The target is a bacterial ACT domain-containing protein: MSVEVRRVDYYHVTVRDRPGAAFRLLSRLARDQVNLLAFGAAPAGPDCAQLTVFPDDSGRLAASAERAGLTLEGPHAALLVRGDDRLGALAELHRRLADAGINVYSSHGVSTGGGSFGYLLYLRPDDVERALAVLGEGAAPR

The starting binder is a nanobody (VHH): EVQLVESGGGLVQAGGSLRLSCVASGITISNSVLAWYRQPPGNERDWVATIGKGPPIYADSVKGRFTVSRDNAKNTLYLQMNSLEPEDTATYYCWDNKANIWGQGTLVTVSS

The predicted pose of the binder on its target:
Amino acid sequence: MSVEVRRVDYYHVTVRDRPGAAFRLLSRLARDQVNLLAFGAAPAGPDCAQLTVFPDDSGRLAASAERAGLTLEGPHAALLVRGDDRLGALAELHRRLADAGINVYSSHGVSTGGGSFGYLLYLRPDDVERALAVLGEGAAPR
Amino acid sequence: EVQLVESGGGLVQAGGSLRLSCVASGITISNSVLAWYRQPPGNERDWVATIGKGPPIYADSVKGRFTVSRDNAKNTLYLQMNSLEPEDTATYYCWDNKANIWGQGTLVTVSS
Repeated sequence: MSVEVRRVDYYHVTVRDRPGAAFRLLSRLARDQVNLLAFGAAPAGPDCAQLTVFPDDSGRLAASAERAGLTLEGPHAALLVRGDDRLGALAELHRRLADAGINVYSSHGVSTGGGSFGYLLYLRPDDVERALAVLGEGAAPR
Repeated sequence: EVQLVESGGGLVQAGGSLRLSCVASGITISNSVLAWYRQPPGNERDWVATIGKGPPIYADSVKGRFTVSRDNAKNTLYLQMNSLEPEDTATYYCWDNKANIWGQGTLVTVSS
């Protein structure tokens, strides 16, 4: 399997769910030179959204949040998989995880249209290192 | 001229402790957001901890073992490192967010 697998840290920020919430956060991070590997948003109850940020440098994220008075919940670990966007690529990833007895409780995948994909895998904390080994070394169990 | 100078590094056995200092000059750290990073031999620089007005935030690998603090009167940032492991071997840097300035680093070597 021809993929790159990386352990990534992510953080949650809970904000009021109104127009511009993601724009305001993302604009602040860009101004503060915080690069994101991925970003997500989901409802988090009445009038609230949970924004999820995957920084390439947690220290820059933490500093930006501190200056803005934002509370970060994290770090949490996930896997970011990148590879050639060929037929069955995601199915192959999941087959390997299933063969290893690893449960994926959430995932998100994006095709770039240029022949590659990005795929986020959310795992139980105890499974992260084992999943990294399974996917990163192409079923080299040692 | 704005400068950050780390000190307190050295050789320590696994399970030991060290306290690193970062003395700032040319800036006042009392309202600054400050951080510790480390660079293991042959690897990229990794974030360790950040301190500002709120509670400090730590990388997972050092939680419960490392404590960041500062003494505003001495314009100094500290990193107390306990229960050191060989994986903590690195050059440790302090970083000032406002000035975007790094210190020159102090080497910590943890032997097994």

The site centers on the target's Ser58–Arg67 helix and its flanking loops. The nanobody meets it with all three complementarity-determining regions (CDRs) and with framework residues Tyr37 and Trp47. All mutations are in the binder, and numbering is sequential along each chain. The contacts and outcomes are computed from predicted structures, and real binding may differ.

The first trial puts aspartate in place of Asn100, a CDR3 residue that grazes target Arg60. Predicted binding is much stronger, and this design becomes the baseline. Asp100 forms a salt bridge with Arg60, so the gain probably comes from adding a complementary charge with little change in shape.

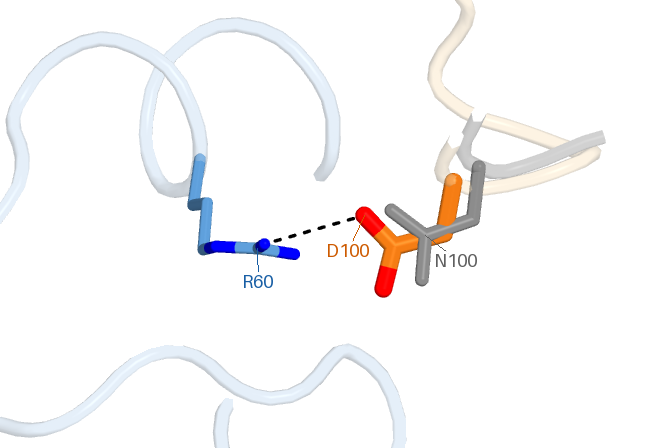
Aspartate (orange) in place of Asn100 (gray), with target Arg60 (blue). Only one of the repeated predictions is pictured each time, with dashes for its possible hydrogen bonds; some don't hold up in repeat predictions, and the text doesn't count them.

The second trial pairs arginine in place of Lys53 with leucine in place of Ile57, both in CDR2. Lys53 has a backbone hydrogen bond to target Glu66, and Ile57 rests against target Leu72. Predicted binding is about the same, so the baseline stands. Arg53 keeps the bond, while Leu57 contacts target Ala62 instead, perhaps an even exchange of nonpolar contacts.

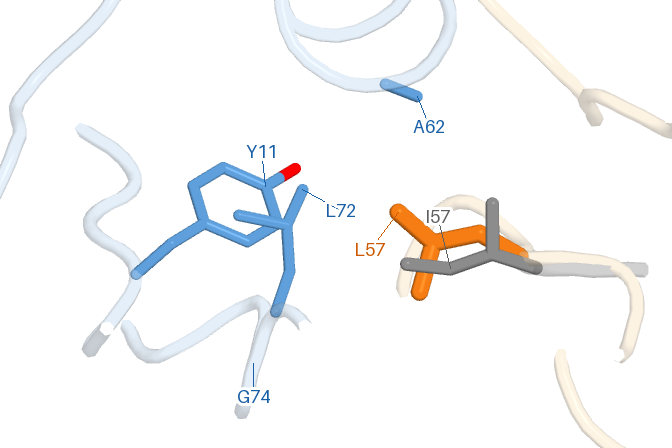
Leucine in place of Ile57, with target Tyr11, Ala62, Leu72 and Gly74.

Next comes threonine in place of Val33, a CDR1 residue lying against target Ala63 and Glu66. The mutation is predicted to diminish binding and is dropped. Thr33 touches the same residues, so the contacts do not explain the loss, though partly burying a hydroxyl may be costly.

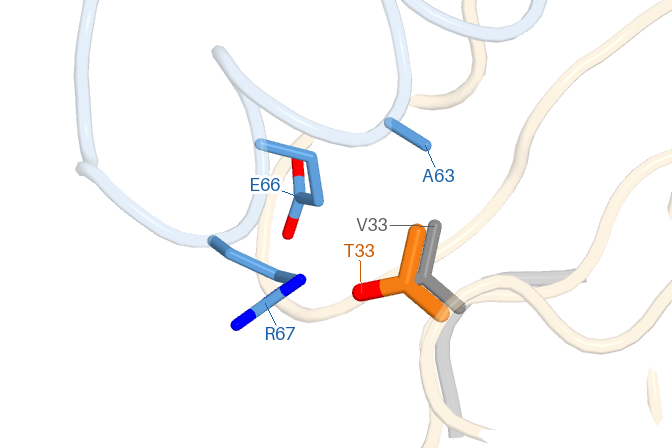
Threonine in place of Val33, with target Ala63, Glu66 and Arg67.

The fourth trial combines leucine in place of Ile57, beside target Leu72, with phenylalanine in place of Asn97, a CDR3 residue that touches target Ala63 and hydrogen-bonds to Arg67. Predicted binding is stronger, and both mutations join the baseline. Phe97 lies against target Asp32, Ala63, Ser64 and Arg67, while Leu57 brushes Ala62, Leu72 and Gly74. The ring's broad contact may outweigh the lost hydrogen bond, but neither mutation is tested alone.

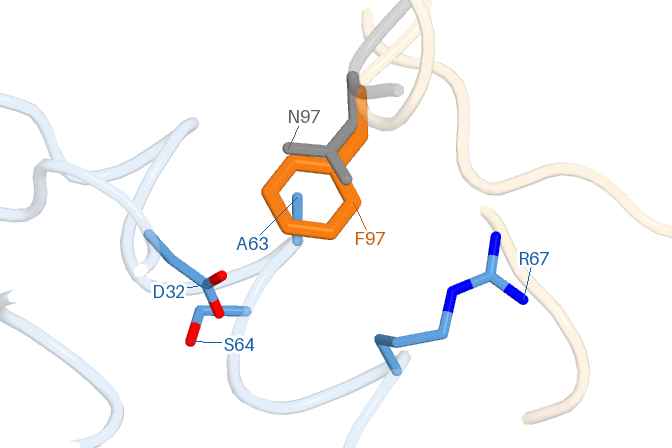
Phenylalanine in place of Asn97, with target Asp32, Ala63, Ser64 and Arg67.

Glutamine in place of Val33 is then tried with arginine in place of Gly52. The valine contacts target Ala63 and Glu66, and the CDR2 glycine just reaches Glu66. Predicted binding is much weaker, and neither is kept. The model finds no reliable binding arrangement, possibly because the longer side chains crowd the helix.

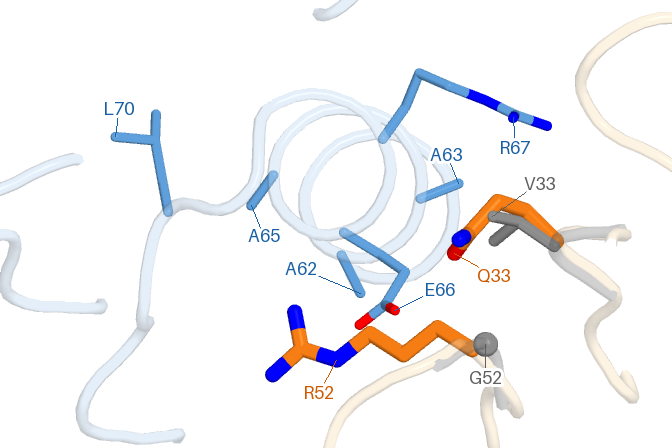
Glutamine and arginine in place of Val33 and Gly52, overlaid on the baseline pose near target Ala62, Ala63 and Glu66.

The sixth trial isolates arginine in place of Lys53, which bonds through the backbone to target Glu66. Predicted binding is essentially unchanged, and lysine stays. The hydrogen bond persists, and the two long, positive side chains appear interchangeable.

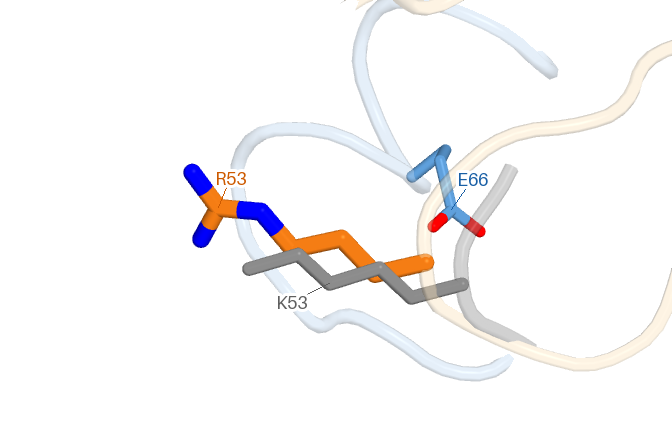
Arginine in place of Lys53, with target Glu66.

The seventh trial puts asparagine in place of Val33 and tyrosine in place of Phe97. Both old residues touch target Ala63, with the valine also meeting Glu66 and the phenylalanine Asp32, Ser64 and Arg67. The pair is predicted to diminish binding sharply and is discarded. No dependable complex emerges. Both mutations add polar groups at packed positions, a plausible cost that cannot be assigned to either alone.

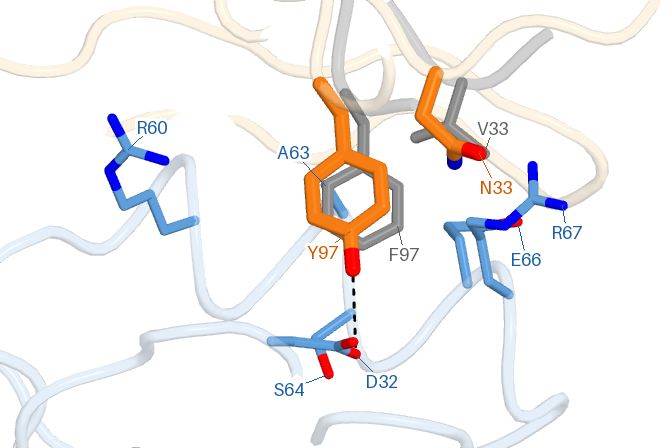
Asparagine and tyrosine in place of Val33 and Phe97, with target Asp32, Ala63, Glu66 and Arg67.

Tyrosine in place of Lys53 again alters a residue with a backbone bond to target Glu66. Predicted binding is far weaker, so the baseline holds. The binder cannot be placed with confidence. Since arginine is tolerated, this position may need flexibility or a positive charge near the glutamate.

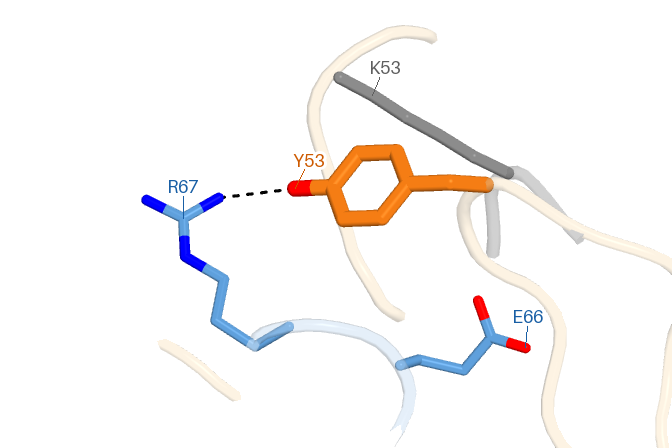
Tyrosine in place of Lys53, with target Glu66 and Arg67.

The ninth trial puts arginine in place of Phe97, whose ring spans target Asp32, Ala63, Ser64 and Arg67. This is predicted to diminish binding greatly, and phenylalanine stays. Arg97 retains only the Ala63 and Arg67 contacts and brings its positive charge close to Arg67. Repulsion and reduced packing probably both contribute.

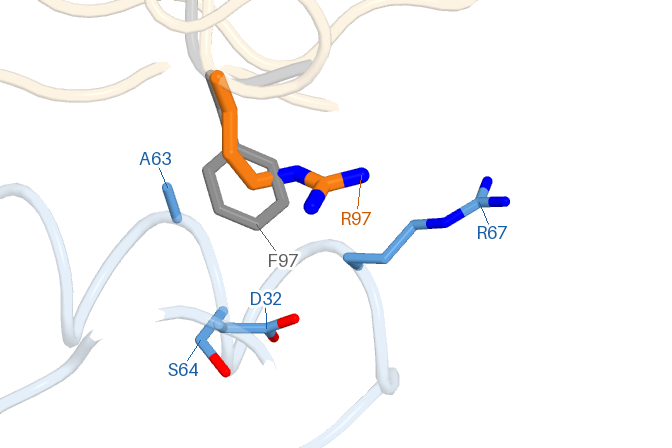
Arginine in place of Phe97, with target Asp32, Ala63, Ser64 and Arg67.

Next is leucine in place of Gly54, a CDR2 residue with a backbone hydrogen bond to target Glu66. The mutation is predicted to boost binding and enters the baseline. Leu54 preserves the bond and settles against target Glu66 and Gly69, probably covering surface at the helix end that glycine leaves open.

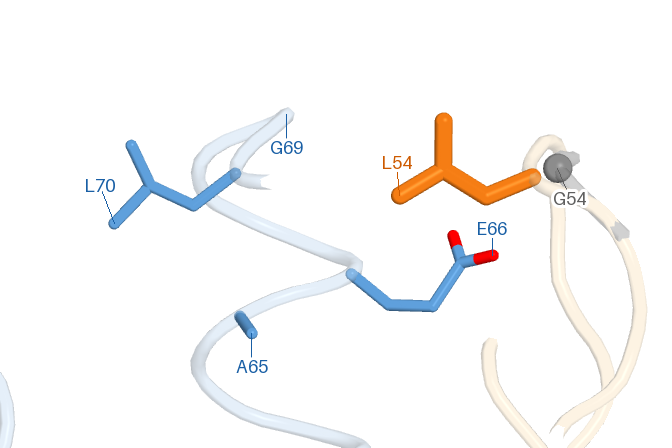
Leucine in place of Gly54, with target Ala65, Glu66, Gly69 and Leu70.

The eleventh trial couples alanine in place of Gly52, which skims target Glu66, with arginine in place of Trp95, a CDR3 residue resting on target Arg60 and Ala63. Predicted binding is much weaker, and both are dropped. Ala52 presses on Glu66, while Arg95 forms a salt bridge with target Asp57 but sits near the like-charged Arg60. Binder Tyr37 loses its hydrogen bond to the Arg60 backbone, and Phe97 trades target Asp32 and Ser64 for Gly59 and Arg60. Repulsion, loss of the tryptophan ring or crowding by Ala52 could be responsible.

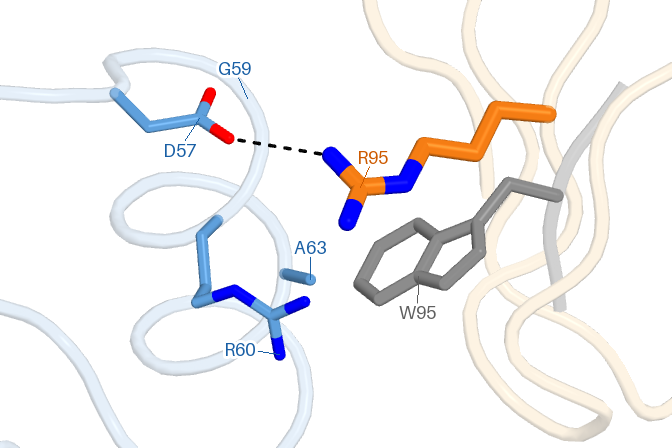
Arginine in place of Trp95, with target Asp57, Gly59, Arg60 and Ala63.

Phenylalanine in place of Leu57 enlarges a side chain in light contact with target Tyr11, Ala62, Leu72 and Gly74. Predicted binding is weaker, so leucine remains. Phe57 sits more firmly against Tyr11, Leu72 and Gly74, and binder Trp47 gains contact with Ala62. These added contacts leave the loss unexplained.

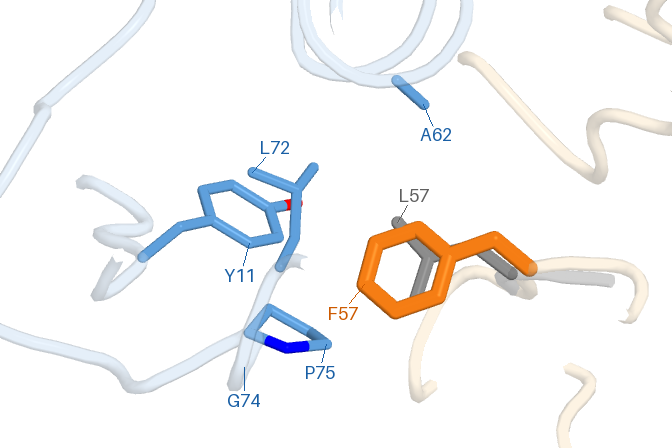
Phenylalanine in place of Leu57, with target Tyr11, Ala62, Leu72, Gly74 and Pro75.

The thirteenth trial puts lysine in place of Leu57, at that same patch, and tyrosine in place of Asp100, the salt-bridge partner of target Arg60. Together they are predicted to diminish binding severely, and neither is retained. The modelled complex is too uncertain to interpret, but losing the bridge and placing a charge by a largely nonpolar patch are both plausible costs.

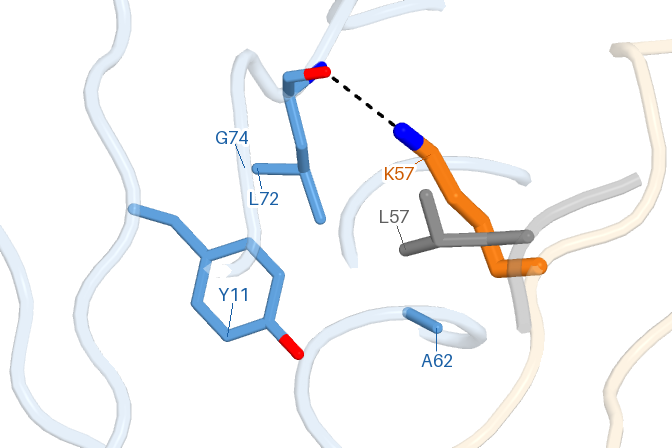
Lysine in place of Leu57, with target Tyr11, Ala62, Leu72 and Gly74.

Lysine in place of Gly52 is then combined with asparagine in place of Lys53. The old residues meet target Glu66 through a glancing contact and a backbone hydrogen bond, respectively. Predicted binding is far weaker, leaving the baseline unchanged. Lys52 leans on Glu66, Asn53 keeps the bond, and binder Tyr37 gains contact with target Gly59. The contacts offer no clear cause, though the loop may depend on the glycine or on the original lysine.

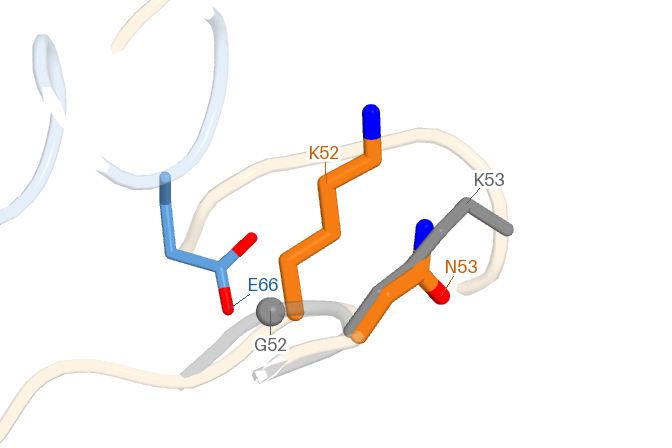
Lysine and asparagine in place of Gly52 and Lys53, with target Glu66.

The fifteenth trial tests only arginine in place of Gly52, which lightly touches target Glu66. Predicted binding is much weaker, and glycine stays. Arg52 lies against Glu66, while binder Leu54 loses both its backbone bond and its packing there. Despite its complementary charge, the added side chain appears to disturb the loop's fit.

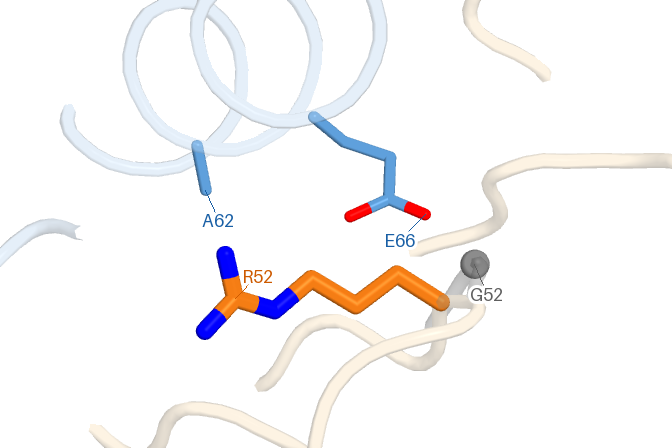
Arginine in place of Gly52, with target Ala62 and Glu66.

The sixteenth trial puts glutamate in place of Thr50 and asparagine in place of Tyr58, both in CDR2. The threonine sits against target Ala62, and the tyrosine grazes target Pro75. The pair is predicted to diminish binding greatly and is set aside. No reliable pose is obtained. A charge forced against Ala62 or the loss of the aromatic ring might account for this.

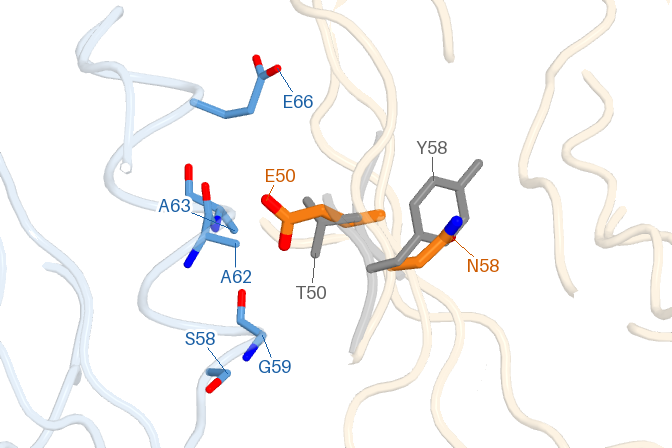
Glutamate and asparagine in place of Thr50 and Tyr58, overlaid on the baseline pose near target Gly59, Ala62 and Ala63.

The best design carries Leu54, Leu57, Phe97 and Asp100, with a confidently modelled interface and much stronger predicted binding than the start: EVQLVESGGGLVQAGGSLRLSCVASGITISNSVLAWYRQPPGNERDWVATIGKLPPLYADSVKGRFTVSRDNAKNTLYLQMNSLEPEDTATYYCWDFKADIWGQGTLVTVSS

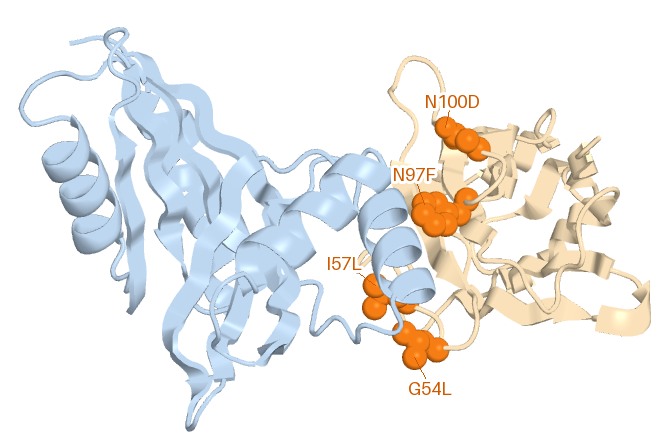
The final complex, with the target pale blue, the binder pale orange and the mutated side chains as orange spheres.

Against this target, the predictions favor nonpolar packing along the helix and an acidic residue at binder position 100, opposite target Arg60. The favored packing comes from valine at 33, aromatic rings at 95 and 97, and leucine at 54. Binder Tyr37, Trp47 and Thr50 support it against the target's Asp57–Ala62 stretch, and binder Asp60 forms a salt bridge with target Arg7, although none of these is varied alone. In CDR2, the predictions favor glycine at 52, lysine or arginine at 53, intact backbone bonds to target Glu66, and a medium aliphatic side chain at 57. They disfavor polar residues at 33, bulk at 52, aromatic rings at 53 and 57, and positive charges close to the target's Arg67 and possibly Arg60.